Engineer: A binder here has to cover exposed hydrophobic side chains on a helical surface while satisfying the charged and polar groups among them. The target is a type-4 uracil-DNA glycosylase from a Planctomycetota bacterium, and the binder is a 66-residue minibinder.

Target sequence: MEPAARSVAKPSWPPVESPWMTPTRSAQDRSEALGQLKLQVEACRLCKDIVCHRRQTVFGVGPVTTRFVMIGDAPGPEEDRLGEPFVGSSGELFDKILRATGIPRDQVYILNTLKCRPPNNRVPSDMELDNCRPYMEAQLEILQPEYIICWGATAVRAVLQTTESIGRLRGRFHCYKKAKVLVTYHPTYLERAPEAKKLTWQDMQMLMRELGTLKA

Starting binder: MLVPVGGHVLEFDSVEQLIEFLRLRNEAHASGSSIQEVVRRGPSEDVTEPARELARFLRRIADYRA

Computed backbone of the complex, before any changes:
Amino acid sequence: MEPAARSVAKPSWPPVESPWMTPTRSAQDRSEALGQLKLQVEACRLCKDIVCHRRQTVFGVGPVTTRFVMIGDAPGPEEDRLGEPFVGSSGELFDKILRATGIPRDQVYILNTLKCRPPNNRVPSDMELDNCRPYMEAQLEILQPEYIICWGATAVRAVLQTTESIGRLRGRFHCYKKAKVLVTYHPTYLERAPEAKKLTWQDMQMLMRELGTLKA
Amino acid sequence: MLVPVGGHVLEFDSVEQLIEFLRLRNEAHASGSSIQEVVRRGPSEDVTEPARELARFLRRIADYRA
């Protein structure tokens, strides 16, 4: 009798550094794999409540040879309309933060945890997150970034598999495979709570210190 | 690659195997079938070797509880 698929316990918290599961790809191979994955994201209809209302999927954009992957929660109205992450008003604040940090937007890969806009931008269900997580995991395995920045709690839940608050998680790096993970507030939250912008700026300064680019 | 699916965590040897699983998941959803049913309908001339390996893996899942 051959064994069936085994049920493997979910990773324990907190995550520890571990190797990427597959060999590092050339830029050409990354582009091809992302293209094939994008076709599956576009064909996905698993989240019935979302599919009925979305205009399109939002896969992600950016260079395939990048040190940085920026992960948001889900497309908003402008992202849904245009098919790109972080292009609405929260995208404008995101751009300002990146410029202040000295990291050009065209040097980062940007994706959301969910590829589809939930109706009324509601918080996604656990089932919807589980349905979509394999797409993000495939993107991360293809790209193998040095750094992942989680912008908001949905990205944290998907990447670090924890419901701990951003306030308790920020201020230090975490692990996802070989990547260092920085946690900060989503730009949409920062628009609503401007006092938290100072905290996110501290988080970006931590990244700058890590990179050796923080000015004295 | 350890990926949660239903009450299980599946292990994939490559991103290509994971992408093929996601294709099969989409096909199963579109046809109102289980992934196991899609896999059991058999290979076509266009089925790649990673897809056949995944199909064999999924058939073992279906048979184990028997």

Analyst: The structures and outcomes all come from computation, and none has been tested by experiment.

Engineer: Tell me what V to L at position 9 and L to Y at position 22 do to predicted affinity.

Analyst: They lower it sharply, and the variant has no reliable pose. Binder V9 only grazes the target, whereas L22, in helix 1, rests on target P134 and Y135. Tyrosine may be too bulky there.

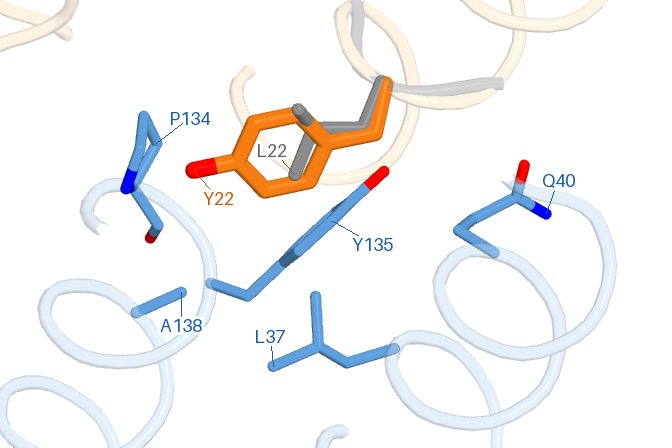
L to Y at position 22 near target P134 and Y135, with the old side chain gray, the new orange and target residues blue. Each close-up shows one of several predicted models, with close polar atoms joined by dashes; only those that persist from model to model count as bonds in the text.

Engineer: Do V to I at position 3 and I to F at position 19 improve recognition?

Analyst: No, predicted recognition worsens. Binder position 3, in strand 1, keeps target P134. In helix 1, F19 trades target Q36 for A33 and I142, while binder R23 and N26 lose contacts with target Q40. The ring may displace its neighbours.

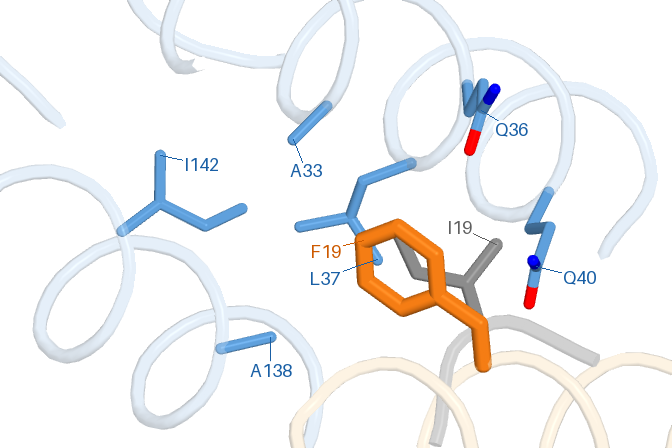
I to F at position 19 among target A33, L37, Q40 and I142.

Engineer: How is recognition altered by E to D at position 11, E to M at 16, N to D at 26 and R to D at 60?

Analyst: Predicted recognition worsens greatly, with no dependable pose. The incumbent's E16 forms a salt bridge with target R25, and its N26 hydrogen-bonds to target Q40. Methionine lacks the charge and aspartate the donor, so either could be responsible.

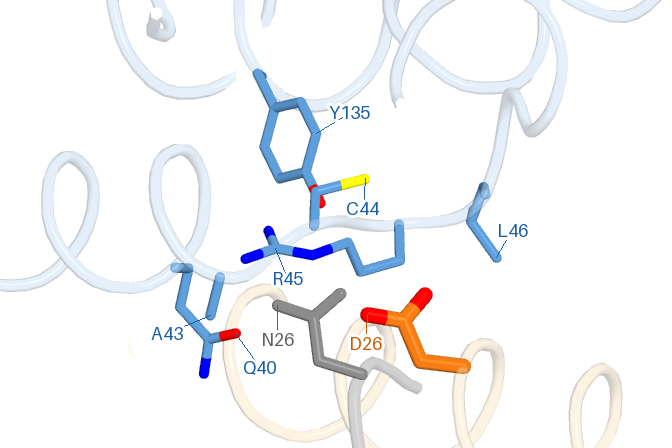
N to D at position 26 near target Q40 and A43.

Engineer: Characterise the effect of E to R at position 11, L to A at 18, L to M at 22 and R to K at 25.

Analyst: Very unfavourable: modelled binding suffers and the placement is uncertain. The incumbent's L18 covers target A138, and its R25 lies on target L46 while hydrogen-bonding to Y135 and the N131 backbone. The smaller replacements may not reach these partners.

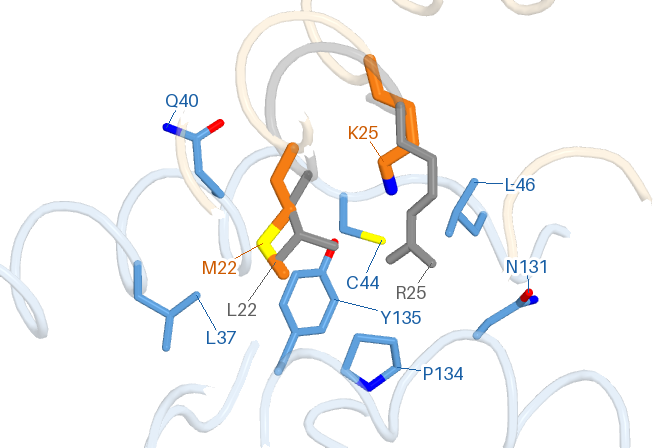
L to M at position 22 and R to K at 25 near target L46, N131 and Y135.

Engineer: How is the favourability of binding affected by V to G at position 15, R to L at 23, N to L at 26 and Y to M at 64?

Analyst: It is predicted to drop steeply, and no clear pose emerges. Glycine removes the binder side chain lying against target R25, E141 and I142, and leucine cannot reproduce binder N26's hydrogen bonds. Both plausibly contribute.

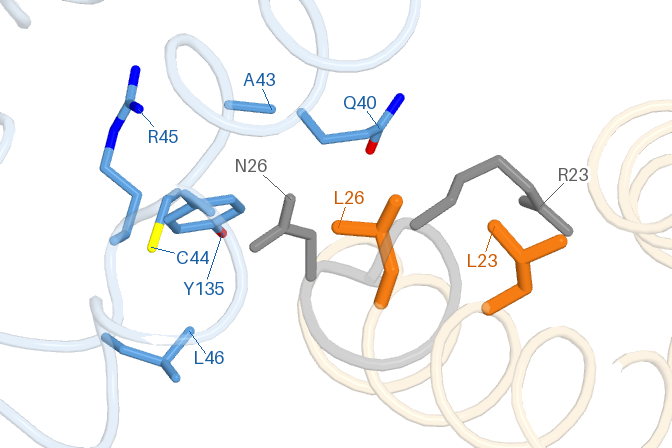
N to L at position 26 and R to L at 23, overlaid on the earlier pose near target Q40.

Engineer: True or false: V to L at position 3, P to S at 4, R to I at 25 and F to Y at 57 would cost some binding.

Analyst: True, much predicted binding is lost, along with any trustworthy pose. Isoleucine cannot supply binder R25's hydrogen bonds, a possible cause, though the residues contacting target P134 and A5 change too.

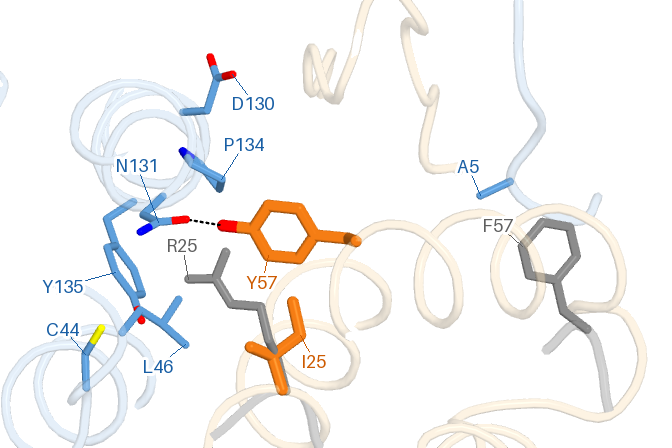
R to I at position 25 and F to Y at 57, with target A5, N131 and Y135.

Engineer: Tell me what L to D at position 10, L to I at 22, R to L at 23 and N to Q at 26 do to affinity.

Analyst: They lower predicted affinity greatly, leaving the docking unresolved. Glutamine keeps binder N26's amide but may overshoot target Q40, and isoleucine may fit target Y135 less well. Neither mutation is isolated.

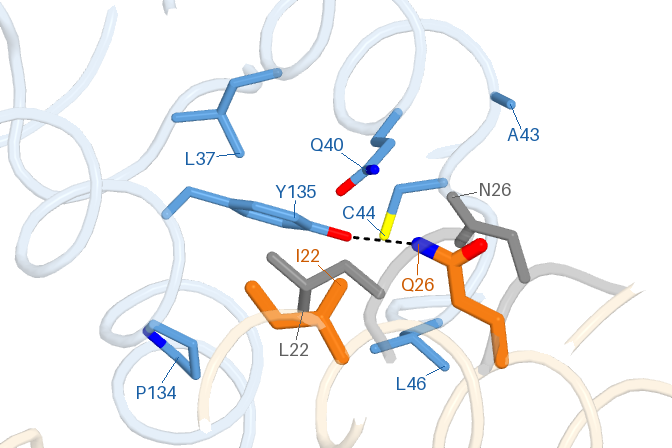
N to Q at position 26 and L to I at 22 near target Q40 and Y135.

Engineer: Do E to D at position 16 and A to R at position 62 improve recognition?

Analyst: Yes, predicted recognition improves, and this variant becomes the incumbent. Binder D16 keeps the salt bridge to target R25, and binder V15 gains target A138. However, binder F57 loses target A5, and the new loop arginine sits near the like-charged target R6, so the contacts do not readily explain the gain.

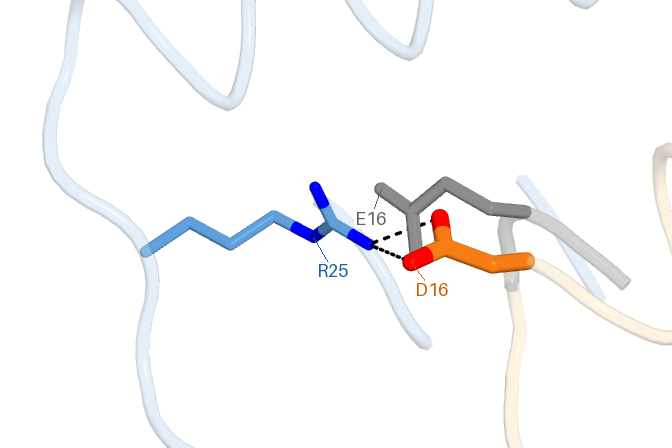
E to D at position 16 beside target R25.

Engineer: How do L to P at position 18 and R to M at position 25 alter recognition?

Analyst: Modelled recognition becomes far worse, without a credible pose. Proline probably distorts binder helix 1 opposite target A138, and methionine cannot replace arginine's hydrogen bonds to target N131 and Y135.

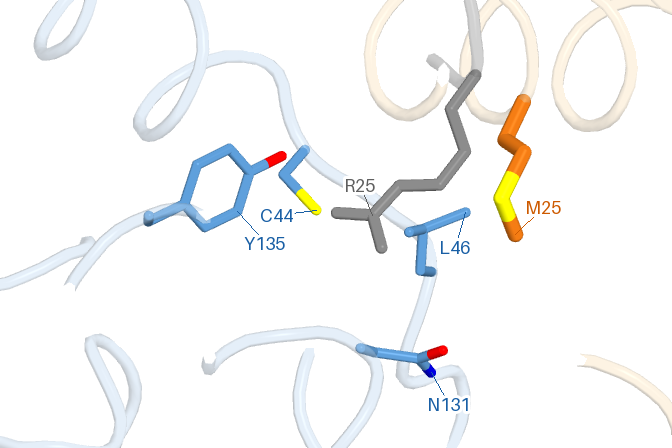
R to M at position 25 near target L46, N131 and Y135.

Engineer: Characterise the effect of P to K at position 4, D to E at 16, R to E at 59 and D to M at 63.

Analyst: Favourable: predicted binding improves, and all four join R62 in the incumbent. The restored E16 still pairs with target R25, which binder V15 now contacts in place of A138. Binder K4 skims target D130 and R133, M63 skims target R6, and E59 has no lasting partner. These modest changes leave the cause unclear.

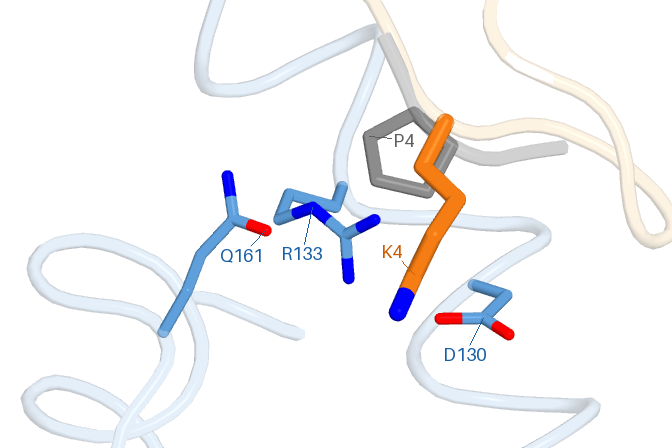
P to K at position 4 near target D130, R133 and Q161.

Engineer: How do K to L at position 4 and R to G at position 25 affect the favourability of binding?

Analyst: It falls a long way in the prediction. Binder G25 gives up target L46, N131 and Y135, and the binder moves, its L4 backbone bonding to target S7. Losing arginine probably removes an anchor.

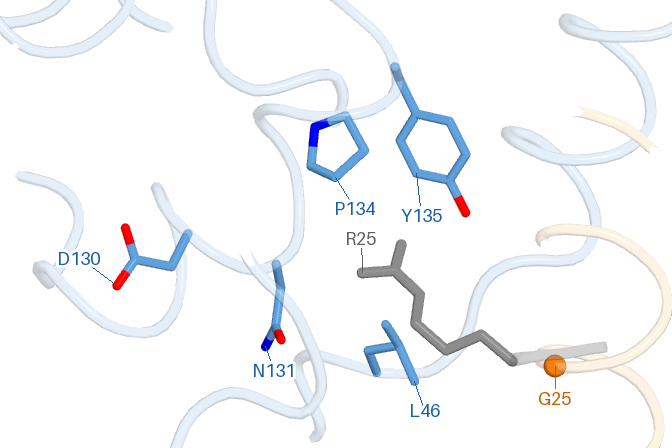
R to G at position 25 near target L46, N131 and Y135.

Engineer: True or false: N to D at position 26 and M to F at position 63 would cost some binding.

Analyst: True, and the predicted loss is large. Binder D26 hydrogen-bonds to target Y135 instead of Q40, while F63, in strand 3, meets target P3. Binder I19 also loses target L37, suggesting that the amide helps seat helix 1.

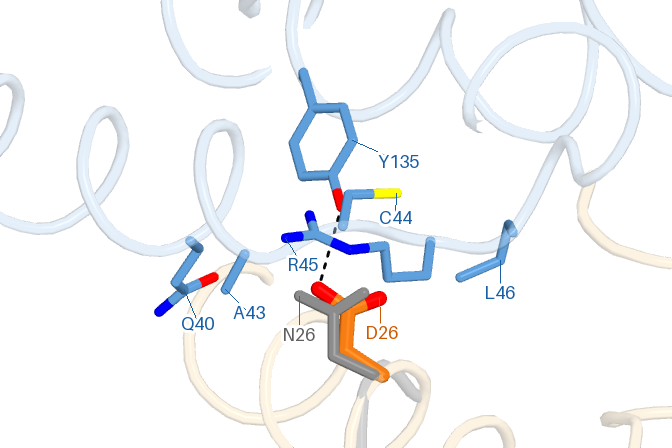
N to D at position 26 near target Q40 and Y135.

Engineer: Tell me what E to Q at position 16 and L to Y at position 22 do to affinity.

Analyst: They lower expected affinity severely, and no pose is convincing. Glutamine removes the charge facing target R25. Both variants with binder Y22 fare badly, consistent with crowding at target Y135, though each carries another mutation.

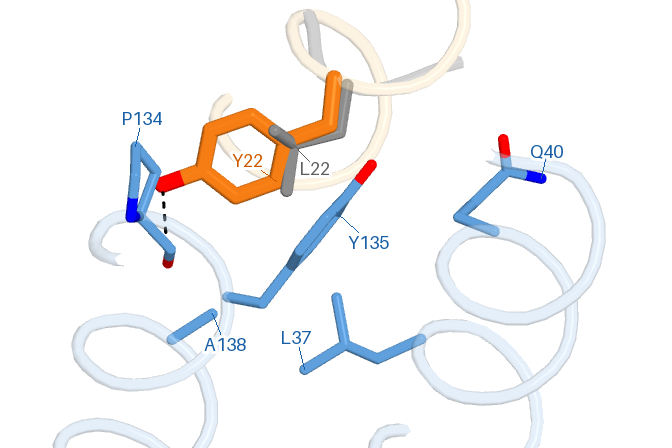
L to Y at position 22 near target L37, P134 and Y135.

Engineer: Do S to L at position 14 and M to D at position 63 improve recognition?

Analyst: No, predicted recognition is much worse. The binder's loop residue L14 finds target M1, D63 leaves target R6, and the binder shifts. Its K4 gains a salt bridge to target D130, apparently too little to offset lost packing against target M21 and V8.

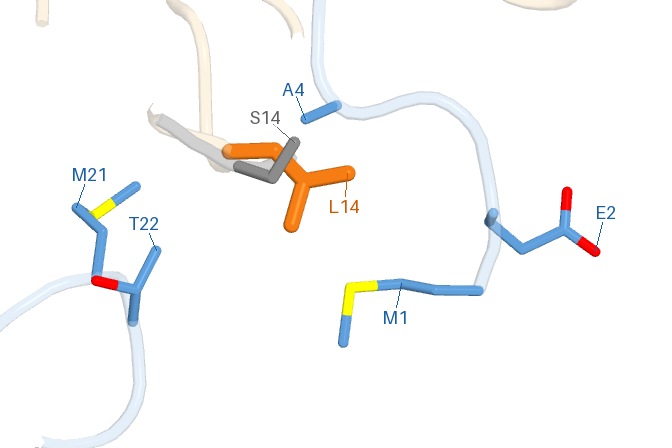
S to L at position 14 near target M1, M21 and T22.

Engineer: How is recognition altered by F to L at position 12, V to A at 15, L to F at 18 and Y to E at 64?

Analyst: It worsens markedly in the model, and the binder repositions. Its F18 reaches target E141, but A15 only brushes the patch that valine covered, and E64 loses target R6 and V8. Lost nonpolar packing may outweigh the new contacts.

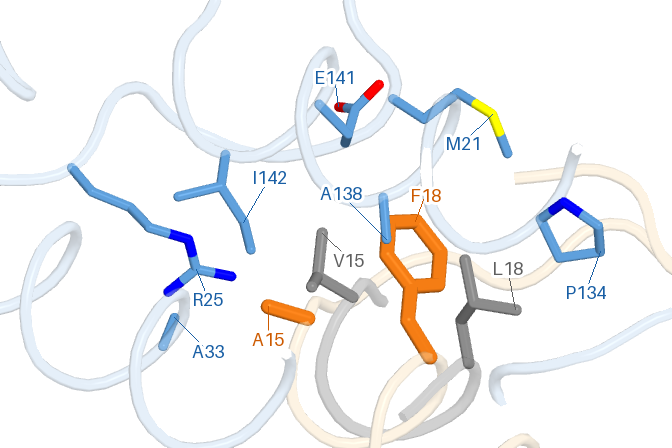
V to A at position 15 and L to F at 18 near target R25, A138, E141 and I142.

Engineer: Characterise the effect of K to W at position 4 and D to L at position 13.

Analyst: Unfavourable: computed binding suffers. Binder W4 leans on target K10 instead of skimming D130 and R133, while binder L13 scarcely reaches target T22. Packing is gained, so the contacts do not account for the decline.

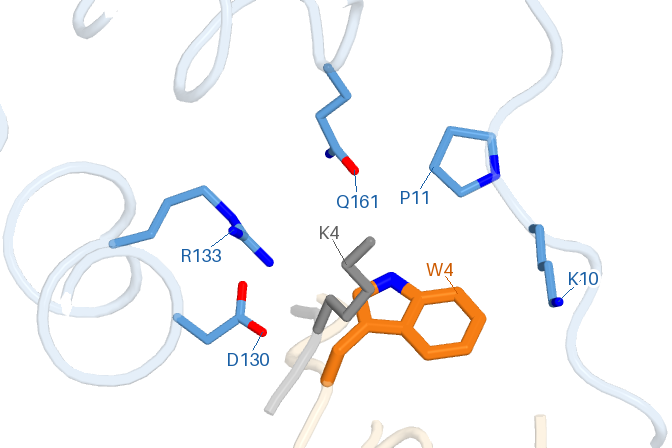
K to W at position 4 near target K10, D130 and R133.

Engineer: How do D to F at position 13 and R to F at position 62 affect the favourability of binding?

Analyst: It is predicted to fall sharply. Binder F13 engages target A4, R6 and M21, while F62 finds no stable partner. The binder's M1 loses target M21, so the new ring at 13 may draw it into a poorer arrangement.

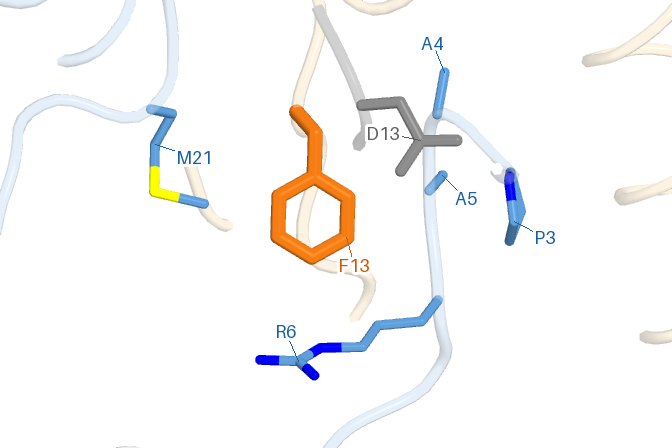
D to F at position 13 near target A4, R6 and M21.

Engineer: True or false: M to K at position 1, L to S at 22, R to K at 25 and N to H at 26 would cost some binding.

Analyst: True, predicted binding falls heavily, with no well-defined pose. The mutations replace nonpolar side chains facing target M21 and Y135 and alter both hydrogen-bonding residues at binder 25 and 26. Their effects cannot be separated.

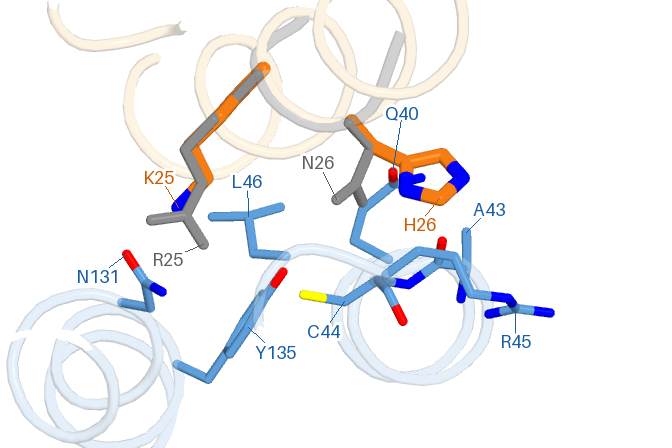
N to H at position 26 and R to K at 25, overlaid on the earlier pose near target Q40, N131 and Y135.

Engineer: Which design comes out best?

Analyst: The incumbent carrying P to K at position 4, R to E at 59, A to R at 62 and D to M at 63. Its predicted binding is far better than the start's, and its interface is modelled with confidence.

Final binder: MLVKVGGHVLEFDSVEQLIEFLRLRNEAHASGSSIQEVVRRGPSEDVTEPARELARFLERIRMYRA

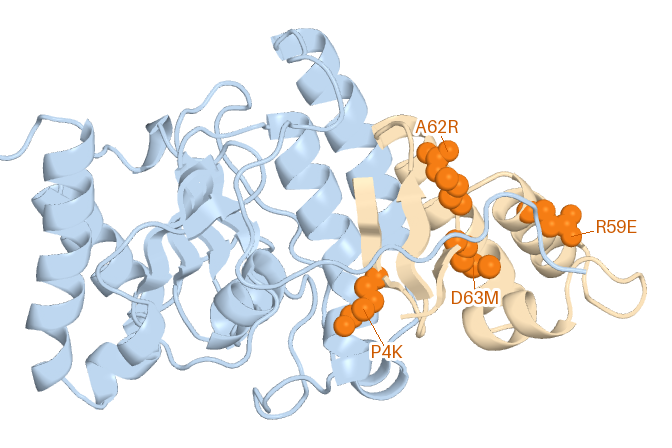
The final complex, with the target pale blue, the binder pale orange and side chains that differ from the start as orange spheres.

Engineer: What does this target want from a binder?

Analyst: The predictions favour a helix with moderately sized aliphatic side chains: binder V15 against target R25, E141 and I142, L18 against A138, I19 against L37 and L22 against Y135. Polar residues flank them. Binder position 16 suits an acid facing target R25, position 25 an arginine bonding to target N131 and Y135, and position 26 an asparagine bonding to target Q40. Binder R23 adds packing on target Q40, and H29 on target R45 and L46. From the binder's strands, M1, V3 and Y64 cover target M21, P134 and V8 respectively, and R65 pairs with target E2.

The predictions disfavour variants that replace binder R25 or N26, shrink V15, put rings at 18, 19 or 22, or add large hydrophobic residues at 13 or 14. Because the mutations come in groups, each preference is an inference. The favoured variants preserve the chemistry of the helix face and change its periphery.